The starting design is an 87-residue helical minibinder against a bacterial type II restriction endonuclease of the Bsp6I family. All structures here are computed, and every statement about binding rests on a prediction for the interface, with nothing measured.

Target sequence: MSKIERIEKMELVEVDAARIKQVVDTYFHWKTLDTEIKTLSGTRGINFPSELSEYMACYALNLLVNKKSSEGDAVDMTDPNNPLIIEIKGSSAESLTAPNSFSPSENFDDLVFVRLEKNDDLLKIYRTGINSEKLKQIKVNSKQTVEDQQKEHRRPRFSIQKEIIDKYNLEPDAIFYIRDKKISRPK

Starting design: YTAAKIQAVYNTMNPEQKELLDYYAARTKVLEKQYKAARKAAKATGGGDKALVAKLEKARGKYRLSYLTFRLQLRQTELDLGRDDWN

The two are predicted to dock like this:
């Protein structure tokens, strides 16, 4: 089955004005609850939901969200003759070395990384240019690559910030200011 | 780009683009309704017409993707002009 036929079977949605408003409202509800739970527990809150990062990144990058993300999180239709299947990974961790986890098998054309700066209510959104084949070559530790762990049917874990963003000096392709729903494109 | 300049460009949207948008939207709506009806009938009769469901699913997917792709192209124009929302 061709890539375009696979994409035609996806449950794709656009992130229009009404949807981004709902997503932003939900973000602030999450932020409030996360703070309240941290106050009660003294340590842990609520993980930043991947759905929020996916919808906001797709809004900022003009991508379609794949609601059934078994074959990728989003689709880039900028060039209809060369559609791209997008994997989206998010982080809200204060530690820049906090790892991101991947499936034992991955099939995507571009990895998008989303970093939440919670105190500023903004997302730094990076198009890394890493496809699933290039992903295999990334080191997860001093002795193993992503591919080595995939061959063992393990879930590879590494810091996208450290091993991709910082290593290659990538700059955000978009900055999404959550409260005002404003998009800055530094380039 | 000022807000007034961006609004003026948006208000003069190409009539051919509007016509294509309406066509894809209308066609997608019809196929979505037919697909959902066929699928509901299939569930009610323990299988239904599998060939019809598959045919409608394929047509729905094709026209829906064309519709969404066209809408993204219109939004990309707005983003390039410095407009950062659909109001």
């Amino acid at each position: 089955m061709s890539k375009i036929e696979r994409i035609e079977k996806m449950e794709l949605v656009e992130v229009d004005a009404a949807r981004i408003k709902q997503v932003v409202d939900t973000y602030f509800h999450w932020k409030t609850l996360d703070t309240e739970i941290k106050t009660l527990s003294g340590t842990r809150g609520i993980n930043f939901p991947s759905e929020l990062s996916e919808y906001m990144a797709c809004y900022a990058l003009n991508l379609l969200v794949n609601k059934k993300s078994s074959e990728g999180d989003a689709v880039d239709m900028t060039d209809p003759n060369n559609p791209l299947i997008i994997e989206i990974k998010g982080s809200s961790a204060e530690s820049l070395t906090a790892p991101n986890s991947f499936s034992p098998s991955e099939n995507f054309d571009d990895l998008v990384f989303v970093r939440l700066e919670k105190n500023d209510d903004l997302l730094k959104i990076y198009r890394t240019g890493i496809n699933s084949e290039k992903l295999k070559q990334i080191k997860v530790n001093s002795k193993q690559t992503v591919e080595d762990q995939q061959k063992e049917h393990r879930r590879p874990r590494f810091s996208i910030q450290k091993e991709i963003i910082d290593k290659y000096n990538l700059e955000p392709d978009a900055i999404f200011y959550i409260r005002d729903k404003k998009i800055s494109r530094p380039k | 780009y000022t807000a007034a300049k961006i609004q003026a460009v948006y208000n003069t949207m190409n009539p051919e683009q509007k016509e294509l948008l309406d066509y894809y939207a209308a066609r997608t709506k019809v196929l979505e309704k037919q697909y959902k009806a066929a699928r509901k009938a299939a569930k009610a009769t323990g299988g239904g017409d599998k060939a019809l469901v598959a045919k409608l699913e394929k047509a729905r997917g094709k026209y829906r993707l064309s519709y969404l792709t066209f809408r993204l192209q219109l939004r990309q124009t707005e983003l390039d002009l410095g407009r950062d929302d659909w109001n």

The binder lies against the target with its third helix. Its Leu65, Leu68, Thr69 and Leu72 cover a largely nonpolar patch that includes target Ile4, Ile7, Leu12, Leu64, Met77 and Pro80. Binder Arg60, Arg71 and Asp80 form salt bridges with target Glu11, Glu14 and Arg185, respectively, while binder Arg75, Gln76 and Leu79 gather around target Asn62.

Each mutant is built on the running best, initially the starting design, and compared with it. Mutated residues are always the binder's.

## Mutant 1

Arg60Lys changes the partner of target Glu11, and Arg75Leu replaces a residue that hydrogen-bonds to target Asn62 and the backbone of target Tyr59. Predicted binding is much weaker, and the model cannot place the binder reliably. Leucine's side chain cannot make those hydrogen bonds, which may matter more than the conservative change to lysine.

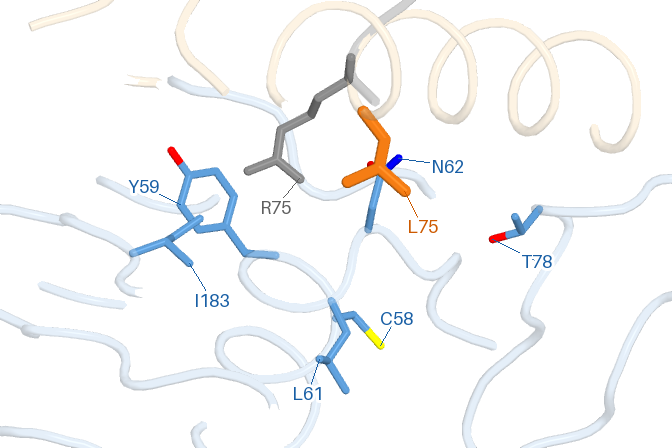
Arg75Leu, laid onto the earlier design's pose near target Tyr59 and Asn62, with the old side chain gray, the new one orange and target residues blue. In every panel, a dashed line is a polar contact in that particular model; a bond that most other predictions lack is treated as absent in the text.

## Mutant 2

Arg64His alters a hydrogen-bond donor to the backbone of target Leu12, and Leu72Pro a residue resting against target Asn62 and Leu64. This mutant is predicted to bind far more weakly. His64 only grazes target Leu12, and binder Arg75 loses its hydrogen bond to target Asn62. Proline probably also distorts the helix.

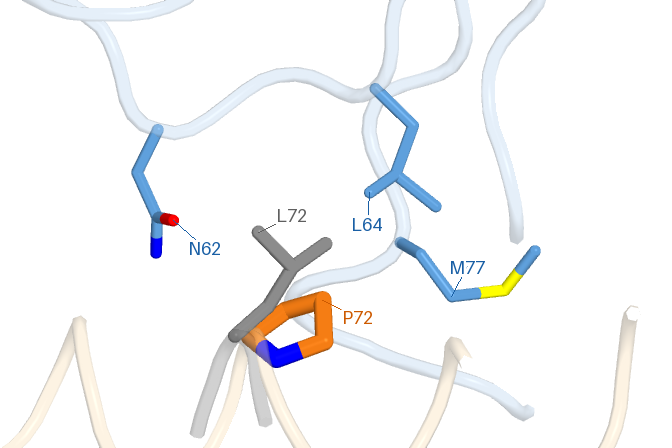
Leu72Pro with target Asn62, Leu64 and Met77.

## Mutant 3

Thr69Tyr enlarges a residue touching target Met77 and Pro80, while Leu72Met changes the one against target Asn62 and Leu64. Predicted binding is stronger, and this becomes the running best. Tyr69 keeps threonine's partners, and Met72 still meets target Leu64. Binder Tyr24 now reaches target Pro80 and binder Lys62 pairs with target Glu8, though the Arg60 salt bridge goes. Flexible methionine may help the helix settle, but neither mutation is tested alone.

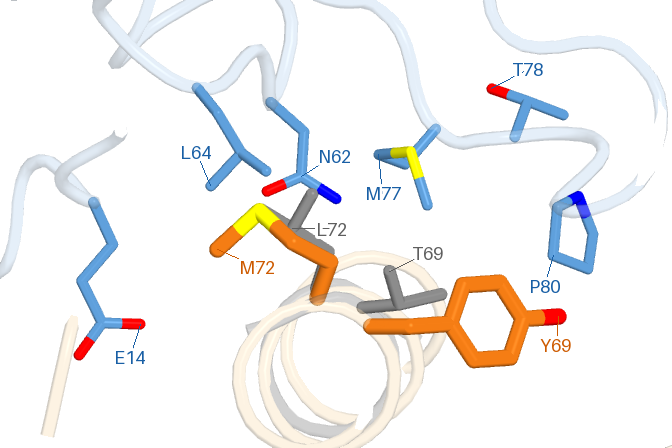
Leu72Met and Thr69Tyr with target Asn62, Leu64, Met77 and Pro80.

## Mutant 4

Gly61Arg adds a long side chain near target Glu8. Asp84Pro changes a loop residue that touches target Ile183 and hydrogen-bonds through its backbone to target Tyr59. The prediction is for weaker binding. Arg61 lies against target Glu8, Pro84 has no lasting contact, and the binder shifts, giving up the Tyr24 and Lys62 contacts it had just gained.

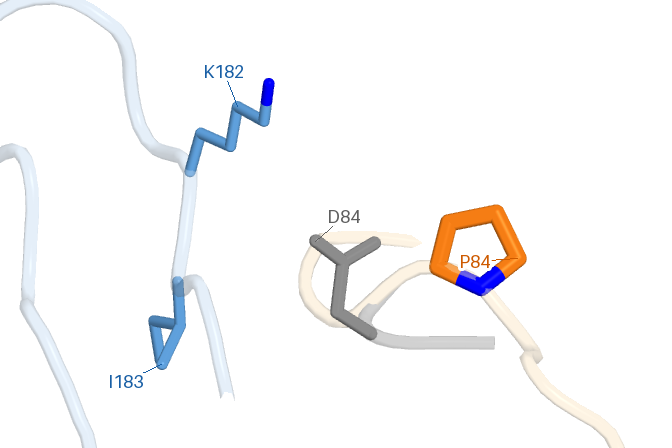
Asp84Pro with target Lys182 and Ile183.

## Mutant 5

Gly61Arg, beside target Glu8, is now paired with Met72Leu, which reverts the residue against target Leu64. Predicted binding is much weaker. Leu72 touches target Asn62, Leu64 and Met77, but Arg61 hardly engages. The Tyr24 and Lys62 contacts vanish again, suggesting that arginine at 61 disturbs how the binder sits.

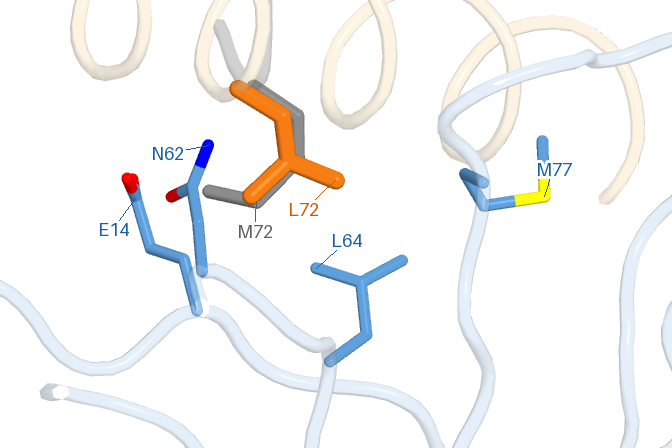
Met72Leu with target Asn62, Leu64 and Met77.

## Mutant 6

Leu65Lys and Leu79Thr replace leucines touching target Ile7 and Met77, and target Asn62, respectively. Asp84Tyr and Trp86Tyr alter loop residues by target Ile183 and Ala17. The binder is predicted to bind far more weakly and finds no dependable position. A charge in the nonpolar patch is one plausible cause.

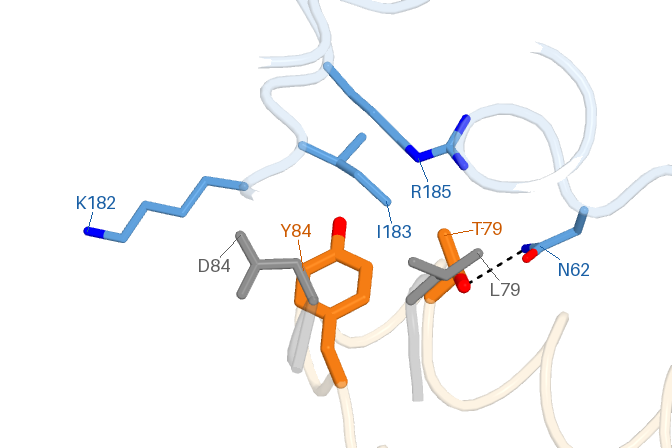
Asp84Tyr and Leu79Thr with target Asn62, Ile183 and Arg185.

## Mutant 7

Tyr24Trp enlarges a contact with target Pro80, Arg75Met and Gln76Ile replace hydrogen-bond partners of target Asn62, and Asp80Glu changes a residue now without a stable contact. Predicted binding is much weaker, with the placement again uncertain. Nonpolar side chains at 75 and 76 would leave the asparagine's amide poorly satisfied.

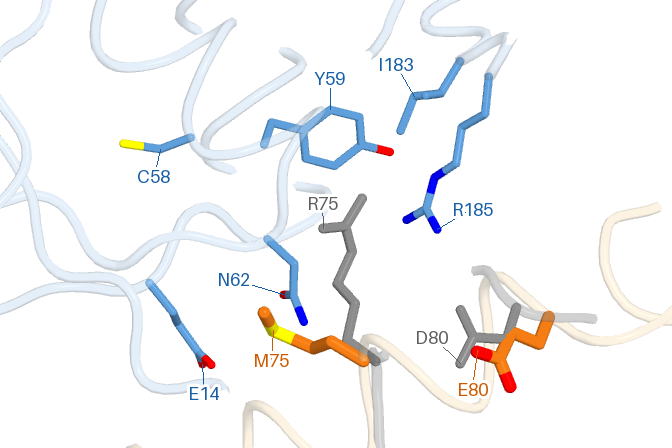
Arg75Met and Asp80Glu, laid onto the earlier design's pose, with target Tyr59, Asn62 and Arg185.

## Mutant 8

Thr12Val, Leu20Gln and Leu52Ala change residues with no consistent target contact, and Tyr69Thr restores threonine against target Met77 and Pro80. This mutant is predicted to bind more tightly and takes over as the running best. Gln20 reaches target Pro80, and Thr69 keeps tyrosine's partners. Binder Leu65 regains target Ile4 and Glu8, and binder Met72 adds target Glu14. The smaller residue at 69 may let the helix sit closer, though the credit could lie with any of these mutations.

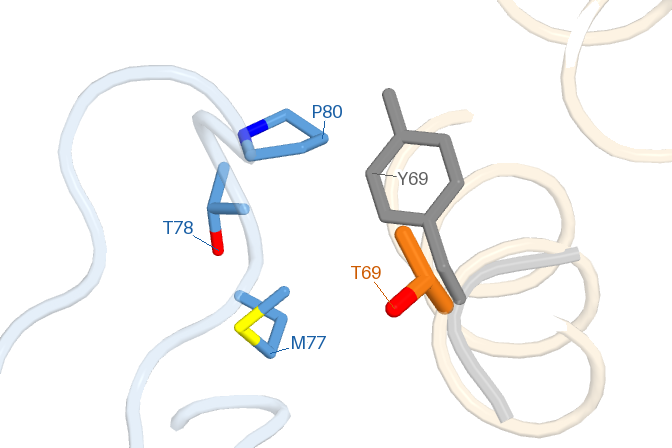
Tyr69Thr with target Met77, Thr78 and Pro80.

## Mutant 9

Tyr24Phe changes a contact with target Pro80, and Arg64Val the donor to target Leu12. Leu65Lys replaces the leucine among target Ile4, Ile7 and Met77, and Arg71Lys the partner of target Glu14. Binding is predicted to be much weaker. Phe24 and Lys71 preserve their contacts, but Val64 disengages and Lys65 turns toward the backbone of target Met10. The lost backbone bond and the vacated nonpolar patch are the likely costs.

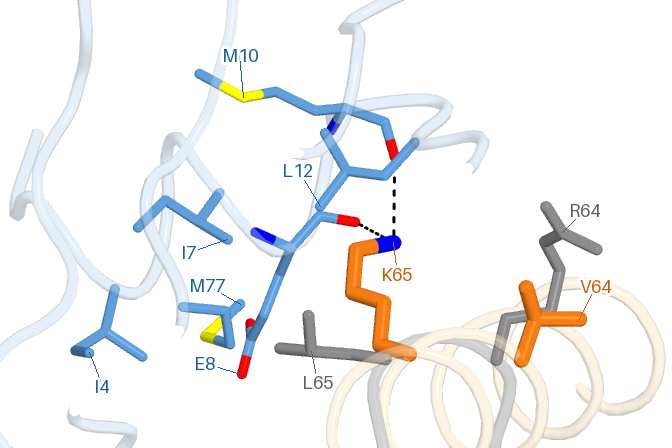
Leu65Lys and Arg64Val with target Ile4, Ile7, Met10, Leu12 and Met77.

## Mutant 10

Lys62Asn replaces the salt-bridge partner of target Glu8, and Leu79Gln the leucine against target Asn62. The result is far weaker predicted binding. The new asparagine scarcely reaches target Glu8, and Gln79 leaves target Asn62 to hydrogen-bond with target Arg185. That bond apparently cannot repay the lost charge pair and packing.

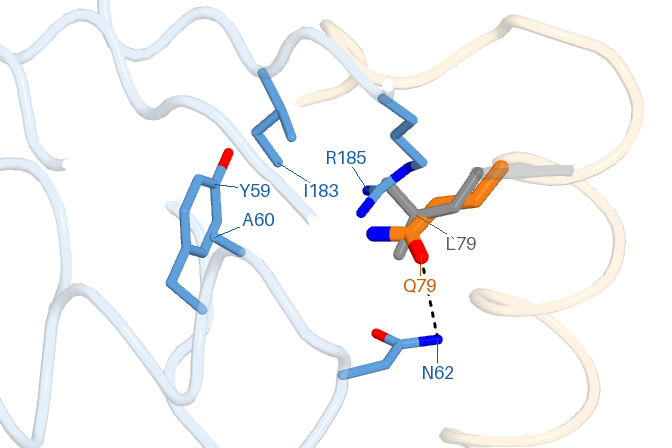
Leu79Gln with target Asn62 and Arg185.

## Mutant 11

Tyr24Met and Leu79Glu change residues touching target Pro80 and Asn62, respectively. Predicted binding is weaker. Met24 keeps its contact and Glu79 forms a salt bridge with target Arg185, but neither Glu79 nor binder Arg75 now packs against target Asn62. Covering that asparagine seems worth more than the new charge pair.

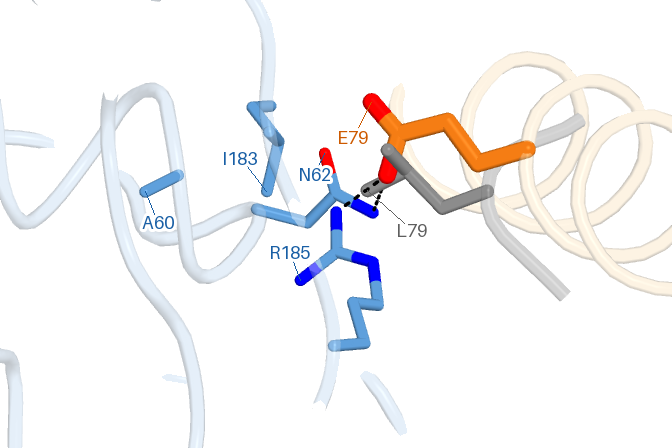
Leu79Glu with target Asn62 and Arg185.

## Mutant 12

Arg71His alters the salt bridge to target Glu14, and Gln76Lys a residue that hydrogen-bonds to target Asn62 and touches target Thr78. Predicted binding is about the same, so the running best stays. His71 hydrogen-bonds to target Glu14, and Lys76 retains only target Thr78. Both positions appear to accept other polar side chains.

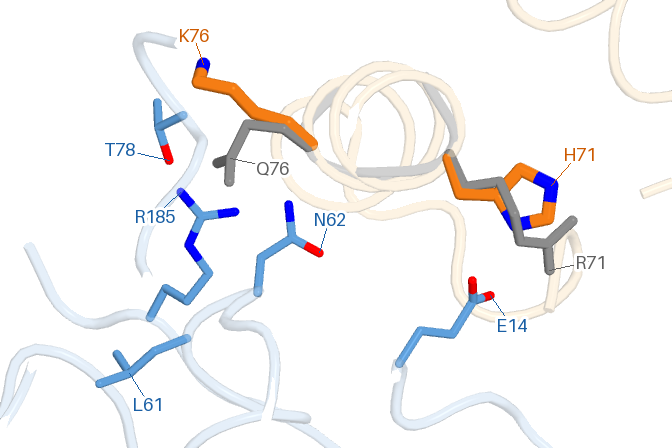
Gln76Lys and Arg71His with target Glu14, Asn62 and Thr78.

## Mutant 13

Arg75Met replaces the donor to target Tyr59 and Asn62, and Asp84Tyr a loop residue now only brushing target Lys181 to Ile183. The mutant is predicted to bind more weakly. Met75 makes only glancing contacts, and Tyr84 none that last. Since Asp84 was barely engaged, arginine's missing hydrogen bonds are the likelier explanation.

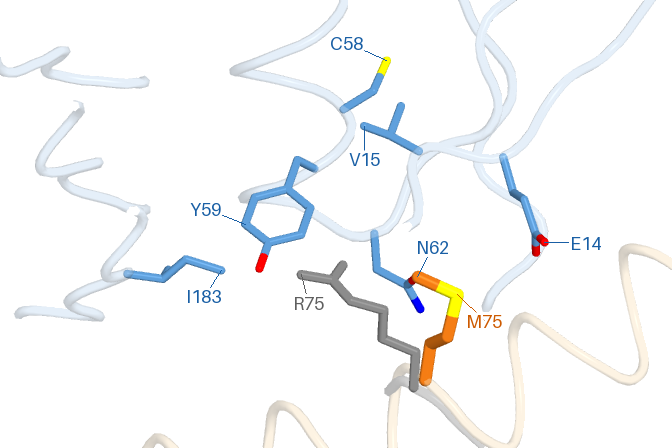
Arg75Met with target Glu14, Val15, Tyr59 and Asn62.

## Mutant 14

Leu68Ala trims the residue against target Leu12 and Leu64, and Arg71Ala the partner of target Glu14. Gln76Leu and Leu79Lys change neighbors of target Asn62. Predicted binding is much weaker. The alanines make little or no contact, and the binder shifts. Leu76 and Lys79 still reach target Asn62, but the lysine sits near positively charged target Arg185. Lost packing, the lost Glu14 pairing and repulsion could all contribute.

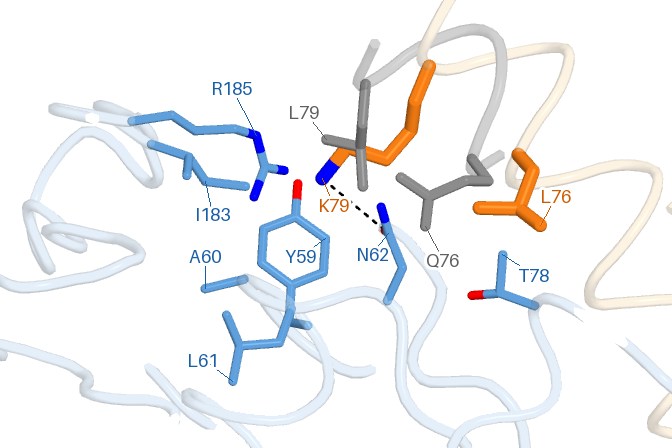
Leu79Lys and Gln76Leu with target Asn62, Thr78 and Arg185.

## Mutant 15

Arg64Val replaces the donor to target Leu12, Gln76Asn and Leu79Val shorten residues at target Asn62, and Asp84Glu lengthens one near target Ile183. Weaker binding is predicted. Asn76 keeps its hydrogen bond, but Val64 hardly reaches the target and Val79 moves to target Arg185. Glu84 forms a salt bridge with that arginine, which seemingly does not offset the losses.

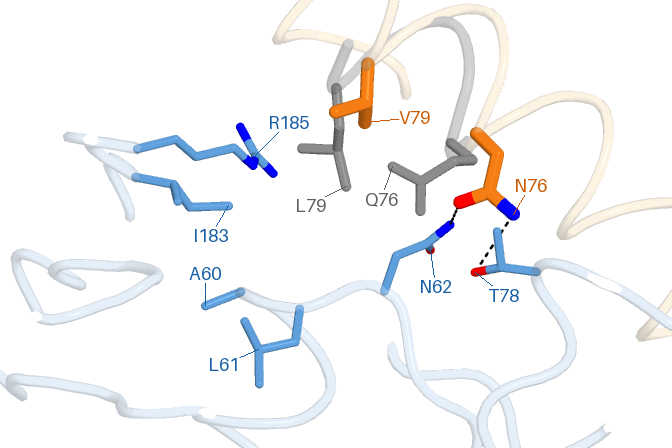
Gln76Asn and Leu79Val with target Asn62, Thr78 and Arg185.

## Mutant 16

Leu65Lys changes the leucine among target Ile4, Ile7 and Met77, while Leu68Phe enlarges the one against target Leu12 and Leu64. This pair is predicted to bind far more weakly. Phe68 keeps its partners, but Lys65 swings to the backbone of target Pro80 and the binder moves. As in mutant 9, lysine abandons the isoleucines, probably because its charge suits them poorly.

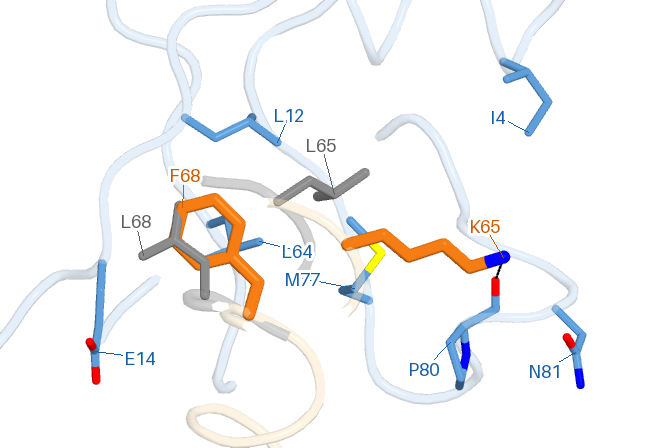
Leu65Lys and Leu68Phe with target Ile4, Leu12, Leu64, Met77 and Pro80.

## Mutant 17

Asn11Asp changes a residue with no regular target contact, and Gln76Glu one touching target Asn62 and Thr78. Predicted binding is essentially unchanged, and the running best is kept. Glu76 preserves both contacts and adds a salt bridge to target Arg185. An exposed charge pair may gain little over contact with water.

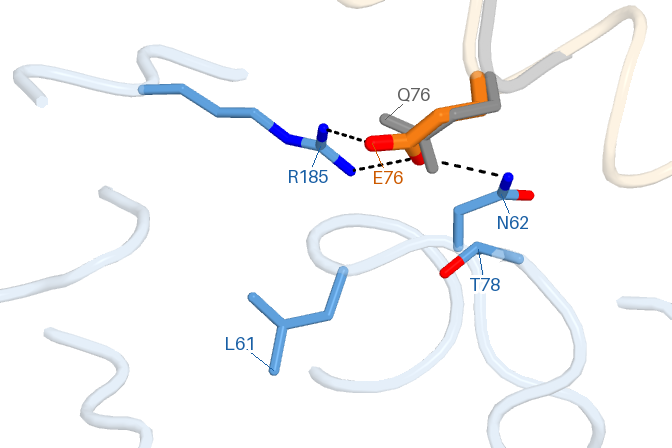
Gln76Glu with target Asn62, Thr78 and Arg185.

## Mutant 18

Arg75Gln shortens the donor to target Tyr59 and Asn62, and Leu79Glu replaces the leucine against target Asn62. Predicted binding is much weaker. Gln75 turns to target Glu14, Glu79 pairs with target Arg185, and binder Met72 loses its backbone hydrogen bond to target Asn62. Stripping these partners from the asparagine probably explains the drop.

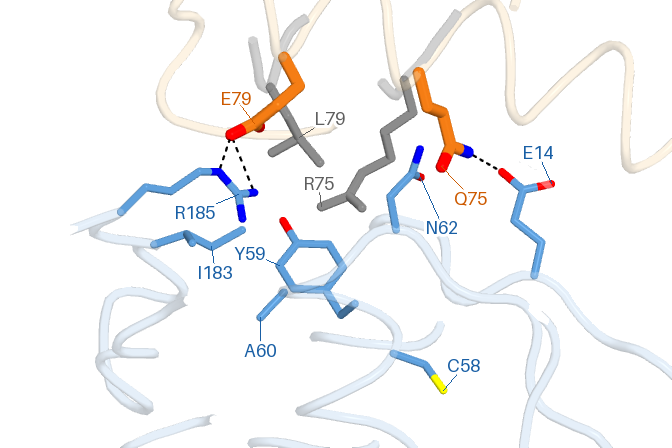
Arg75Gln and Leu79Glu with target Glu14, Tyr59, Asn62 and Arg185.

## The best design

Mutant 8 is the best overall. It differs from the start by Thr12Val, Leu20Gln, Leu52Ala and Leu72Met, has a confidently modelled interface, and is predicted to bind much more tightly.

Final sequence: YTAAKIQAVYNVMNPEQKEQLDYYAARTKVLEKQYKAARKAAKATGGGDKAAVAKLEKARGKYRLSYLTFRMQLRQTELDLGRDDWN

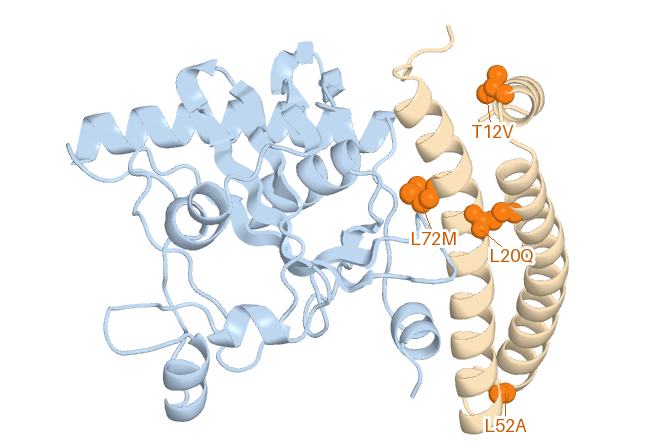
The final complex, with the target pale blue, the binder pale orange and side chains that differ from the start as orange spheres.

## What the target wants

Every mutant carries several mutations, so preferences at single positions are inferences. The predictions favor a helix with a nonpolar center: Leu65 against target Ile4, Ile7 and Met77, and Leu68 and Met72 against target Leu64. Binder Thr69, Gln20 and Tyr24 cover target Pro80.

Around this center, they favor long hydrogen-bond donors: Arg64 for the backbone of target Leu12, and Arg75 for target Tyr59 and Asn62, with binder Leu79 covering that asparagine. Binder Lys62 suits target Glu8. There is more latitude at binder position 71, where arginine or histidine serves target Glu14, and at 76, which tolerates glutamine, glutamate or lysine.

The predictions disfavor lysine at binder position 65, arginine at 61, proline within the contact helix, and shorter side chains at 64 or 75. They also disfavor trading Leu79 for a link to target Arg185, since no mutant that adds a salt bridge there is predicted to bind more tightly.